# Substitutions in a minibinder against a Lactococcus DUF1642 protein

The target was a DUF1642 domain-containing protein from Lactococcus.

Target sequence: MTKFEEEFNYLIELSGKVLTGKIEAEEFETHRAIFLNKYGKKQQPEIPEVPQFVAEWYEENKGSLDYMIFETCRNLTDESTDEFENWFGYDNNKAITTLVNMKNGYTVKEKRFYLKHKLTGQFLAKRNQKIEHQKYFFWTGENPLTHSIGTAWELKFTQKEIDSMGADSYEQIDVGDD

Starting binder: SEEEEREVYERIRRRIKELLEALERARERVRESGLGKREKFRLFQRIDKREMNLEALLEDLEDFIEAL

All structures here were predicted, and every binding outcome was computed from them rather than measured.

## 1. L61I

The L61I variant was predicted to associate with the target more readily than the starting design. On the binder's second helix, Leu61 had packed against target Phe8, whereas isoleucine reached both Phe8 and Phe4. Its branching probably suited this aromatic surface better.

Nearby, binder Asp60 gained contact with target Phe8, although binder Arg50 lost a hydrogen bond to the backbone of target Ile12 and binder Leu57 left target Arg32. This variant became the parent, the design on which further substitutions were made.

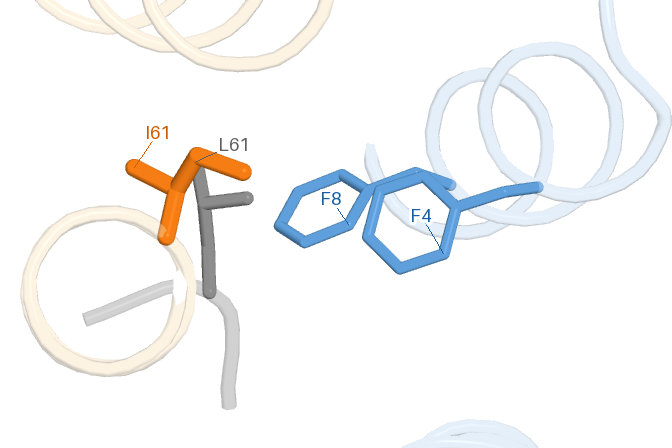
L61I beside target Phe4 and Phe8, with the old side chain in gray, the new one in orange and target residues in blue. Here and below, any dashes link polar atoms that lie close in one sampled model; the text counts only contacts that most of the models share.

## 2. R46M and F64E

With R46M and F64E together, predicted binding dropped sharply, and the parent was kept. Binder Arg46 had only grazed target Val18 and Leu19, but binder Phe64 had nestled among target Phe4, Phe35, Leu36, Tyr39 and Gly40. The variant could not be placed reliably on the target. Putting a carboxylate into that hydrophobic pocket was the likelier cause, though the pair did not separate the two effects.

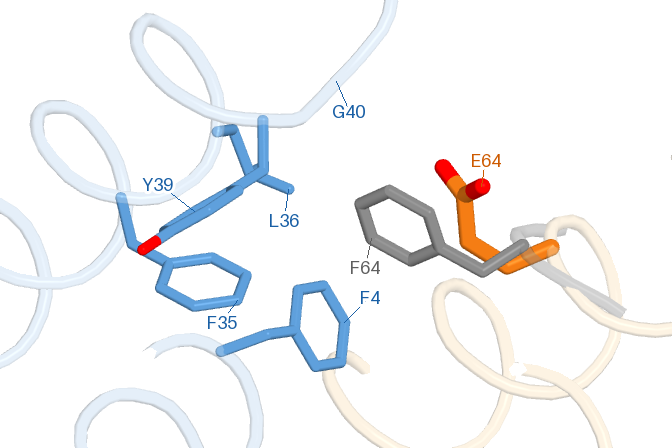
F64E laid onto the earlier design's pose, with target Phe4, Phe35, Leu36, Tyr39 and Gly40.

## 3. Y9W

Y9W left computed binding far below the parent's and was discarded. Tyr9, on the binder's first helix, had rested against target Phe4, and with tryptophan no convincing complex emerged. The larger indole may not have fitted there, even though it kept the position aromatic.

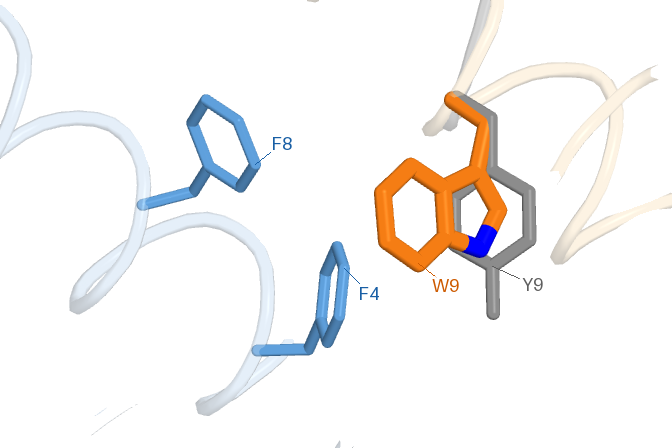
Y9W laid onto the earlier design's pose, near target Phe4 and Phe8.

## 4. F64M

The outcome of F64M was a large loss in predicted engagement of the target, so the parent stood. Replacing binder Phe64 alone was enough to leave the binding mode uncertain. Methionine is hydrophobic, but its flexible chain lacks the broad, flat face of a ring. The pocket around target Phe4, Phe35 and Tyr39 therefore seemed to need shape as well as nonpolar character.

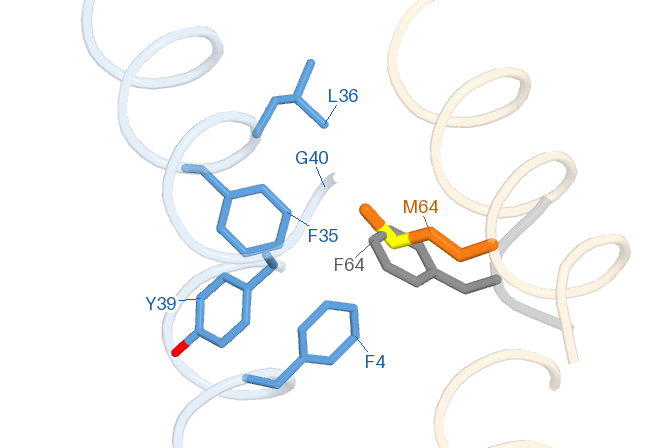
F64M with target Phe4, Phe35, Leu36, Tyr39 and Gly40.

## 5. R15K

The R15K variant was expected to associate about as readily as the parent and was not adopted. On the first helix, lysine reproduced both the hydrogen bond of binder Arg15 to target Asn9 and its packing against target Ile12. Either residue offers a long aliphatic stem ending in a hydrogen-bond donor, which apparently sufficed.

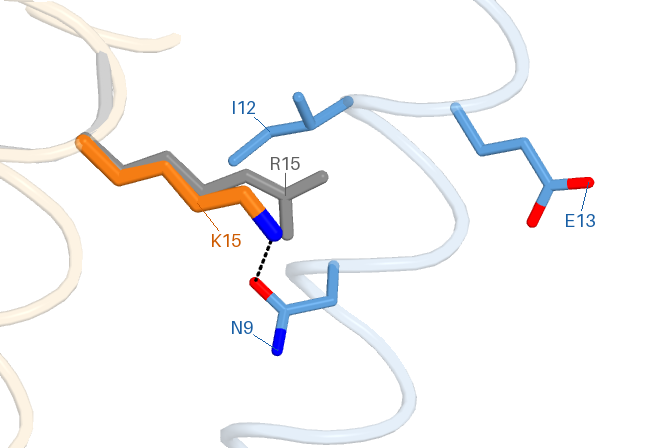
R15K beside target Asn9, Ile12 and Glu13.

## 6. R46A

Given R46A, modelled binding stayed level, and the parent was retained. Binder Arg46 had brushed target Val18 and Leu19, while alanine packed against Leu19. A methyl group seemed to supply as much as the long, charged side chain at this edge of the interface.

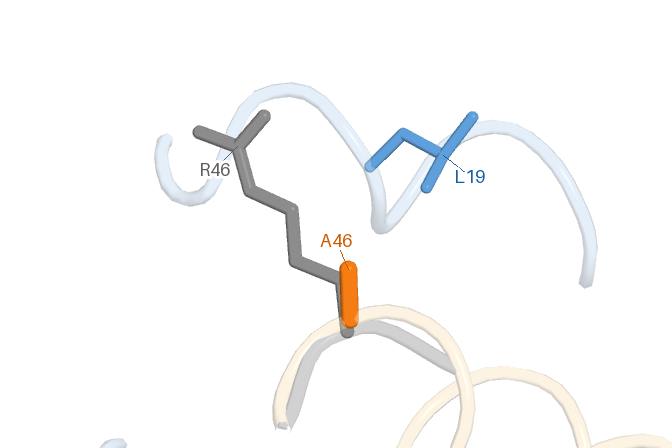
R46A near target Leu19, with the old binder laid onto the new pose.

## 7. F41W

F41W left predicted binding flat against the parent and was set aside. Neither phenylalanine nor tryptophan at this second-helix position made lasting contact with the target, so the extra aromatic surface presumably went unused.

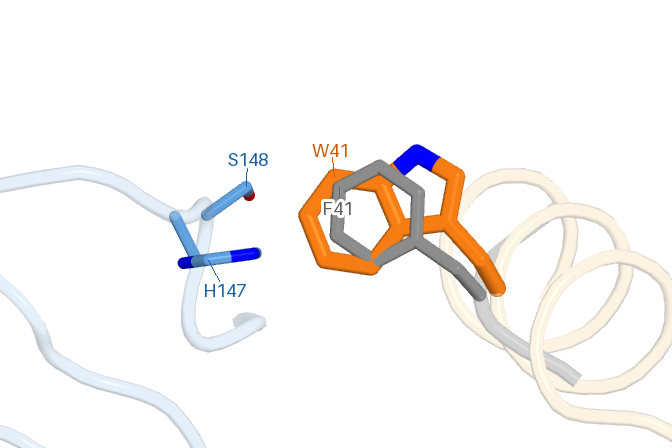
F41W with target His147 and Ser148, the old binder laid onto the new pose.

## 8. K49L and D60E

K49L with D60E brought a large loss in computed engagement, and neither was carried forward. In the parent, binder Lys49 lay against target Val18, while binder Asp60 formed a salt bridge with target Arg32 and packed against target Phe8 and Leu36.

The variant had no dependable pose. Glutamate kept the charge, but its extra methylene may have misplaced the carboxylate in a close-fitting site. Leucine at binder position 49 could also have been responsible.

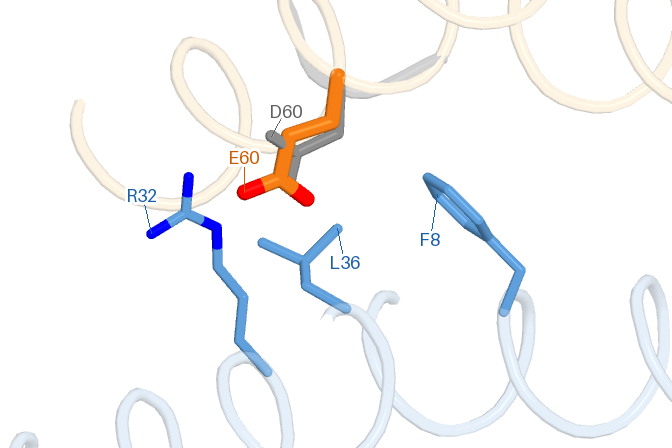
D60E laid onto the earlier design's pose, with target Phe8, Arg32 and Leu36.

## 9. F41R

The F41R variant was predicted to associate about as readily as the parent, which stayed in place. The pose shifted, but arginine, like binder Phe41, found no consistent partner on the target. With both tryptophan and arginine tolerated, this position appeared to contribute little to recognition.

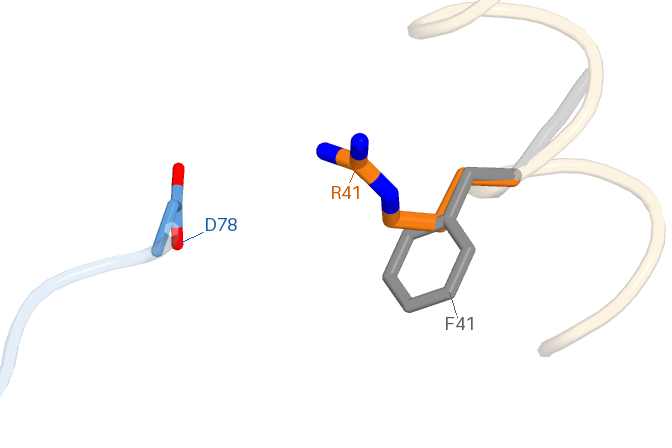
F41R with target Asp78, the old binder laid onto the new pose.

## 10. R31H

Computed binding held level with R31H, and the substitution was not kept. Arg31, on the binder's first helix, had made no stable contact, whereas histidine packed against target His147. That added contact was perhaps too peripheral to matter.

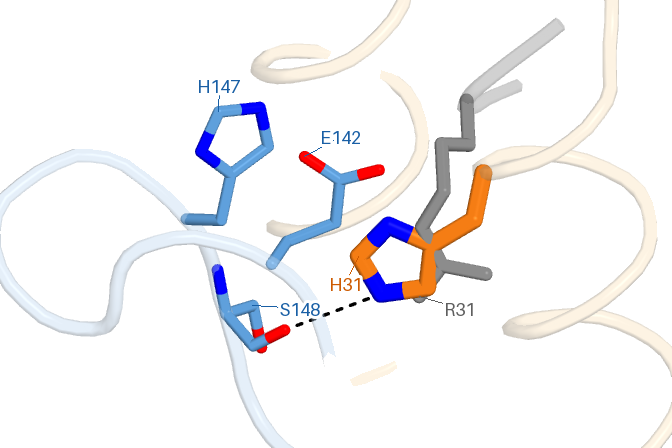
R31H beside target Glu142, His147 and Ser148.

## 11. E59M

E59M raised predicted binding above the parent's. Binder Glu59 had had no regular partner, but methionine lay against Arg127 and Gln129 in a target loop. Its flexible, nonpolar chain plausibly suited the aliphatic portions of those polar residues.

The pose also shifted, with binder Met52 now packing against target Trp139 and binder Glu55 forming a salt bridge with target Arg127. The benefit may thus have come from broader engagement of the loops as much as from the new side chain itself. This variant, carrying L61I and E59M, became the parent.

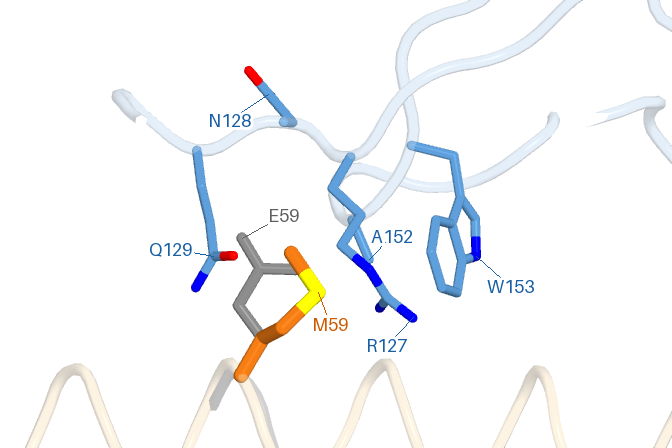
E59M with target Arg127, Asn128, Gln129, Ala152 and Trp153, the old binder laid onto the new pose.

## 12. R46A

On the new parent, R46A made no appreciable change to modelled engagement and was again left out. Here binder Arg46 had both packed against target Leu19 and hydrogen-bonded to its backbone. Alanine kept only the packing, and binder Arg50 lost its own contact with that leucine. These interactions apparently carried little weight, perhaps because an exposed hydrogen bond gains little over one made with water.

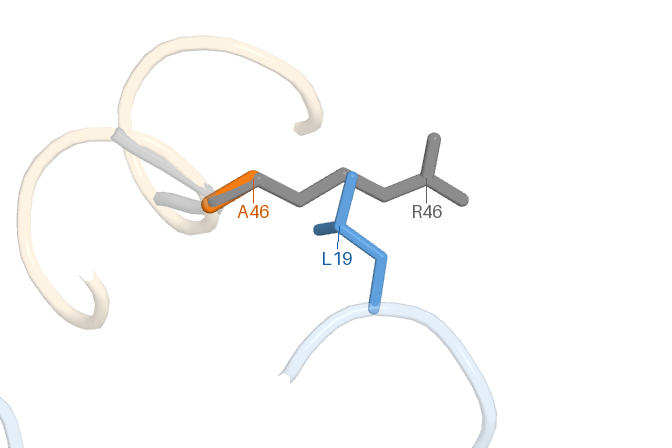
R46A beside target Leu19.

## 13. E28R and N53L

The variant carrying E28R and N53L was predicted to associate far more readily than the parent. Binder position 28, on the first helix, stayed clear of the target with either residue. On the second helix, binder Asn53 had packed against target Ser15 and Phe28, and leucine kept those contacts while adding target Val18. Binder Arg50 also regained its hydrogen bond to the backbone of target Ile12, while binder Arg46 stopped packing against target Leu19.

Exchanging a polar amide for a hydrocarbon of similar size on this largely nonpolar patch was the most plausible explanation. N53L was never tested alone, however, so an indirect effect of the charge reversal remained possible. Both substitutions passed into the new parent.

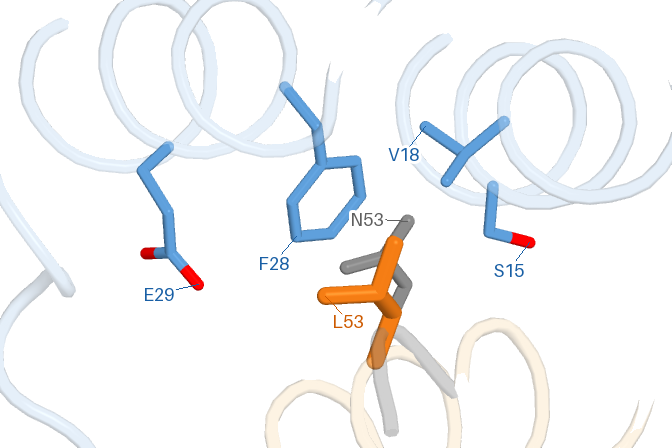
N53L with target Ser15, Val18, Phe28 and Glu29.

## 14. V8E and E21A

With V8E and E21A, expected binding stayed level, and the parent was unchanged. Binder Val8 had packed against target Glu5. Glutamate kept that contact, hydrogen-bonded to the backbone of Glu5, and both packed against and hydrogen-bonded to target Thr2. It also brought its negative charge close to that of Glu5, which may have cancelled the gains. Binder position 21 made no persistent contact before or after.

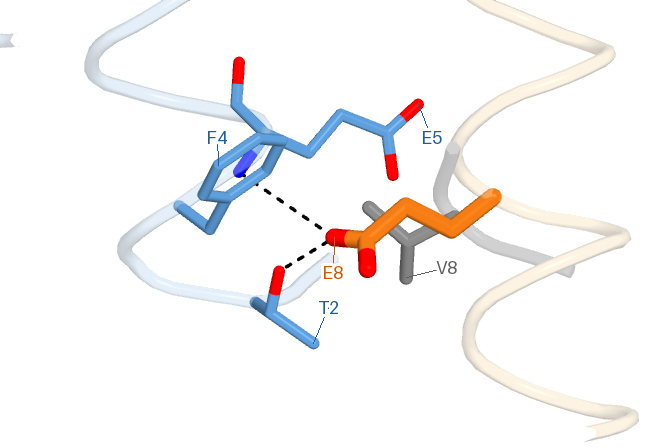
V8E beside target Thr2, Phe4 and Glu5.

## 15. D48E and F64K

D48E with F64K put predicted binding far below the parent's, and both were dropped. Binder Asp48 had only skimmed target Thr140, and glutamate lost that slight contact. Lysine at binder position 64 still touched target Phe4 and hydrogen-bonded to the backbone of target Tyr39, but gave up the ring's packing against Phe35, Leu36, Tyr39 and Gly40. Given the result with F64M alone, losing the ring was the probable cause.

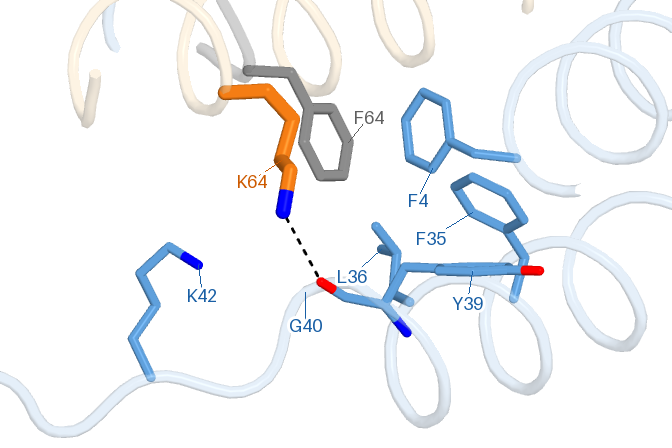
F64K with target Phe4, Phe35, Leu36, Tyr39, Gly40 and Lys42.

## The final design

The best design was variant 13, which carried E28R, N53L, E59M and L61I. It was predicted to bind far better than the starting design, with a confidently modelled interface.

Final binder: SEEEEREVYERIRRRIKELLEALERARRRVRESGLGKREKFRLFQRIDKREMLLEALLMDIEDFIEAL

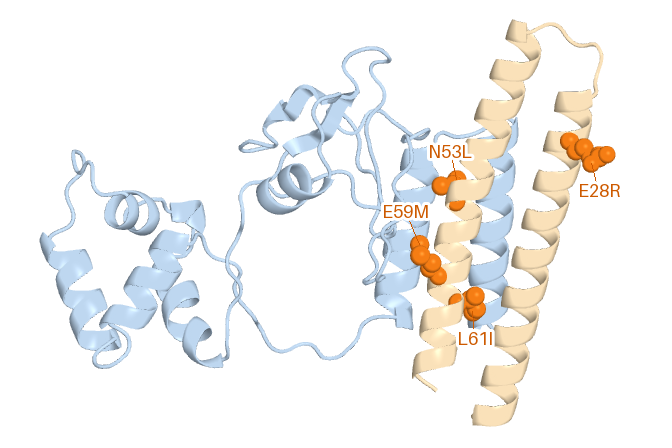
The final complex, with the target in pale blue, the binder in pale orange and the side chains that differ from the start as orange spheres.

## What the predictions favored

The predictions favored a hydrophobic stripe along the binder's second helix, laid against the target's helices. It comprised Phe64 in the pocket around target Phe35 and Tyr39, Ile61 against target Phe4 and Phe8, Leu57 against target Phe8, Leu11, Ile12 and Phe28, and Leu53 against target Val18 and Phe28. Binder Tyr9, Ile12 and Ile16 extended that packing from the first helix.

Polar contacts bordered this core, with binder Asp60 pairing with target Arg32, binder Arg11 with target Glu5, and binder Arg50 with target Ser15. Arginine or lysine served at binder position 15. Methionine was preferred to glutamate at binder position 59, where it joined binder Met52 and Glu55 in reaching the target's loops.

The changes to avoid were replacing the ring of binder Phe64, enlarging binder Tyr9 to tryptophan, and combining K49L with D60E. Binder positions 31, 41 and 46 tolerated the single substitutions tried, but offered no predicted gain.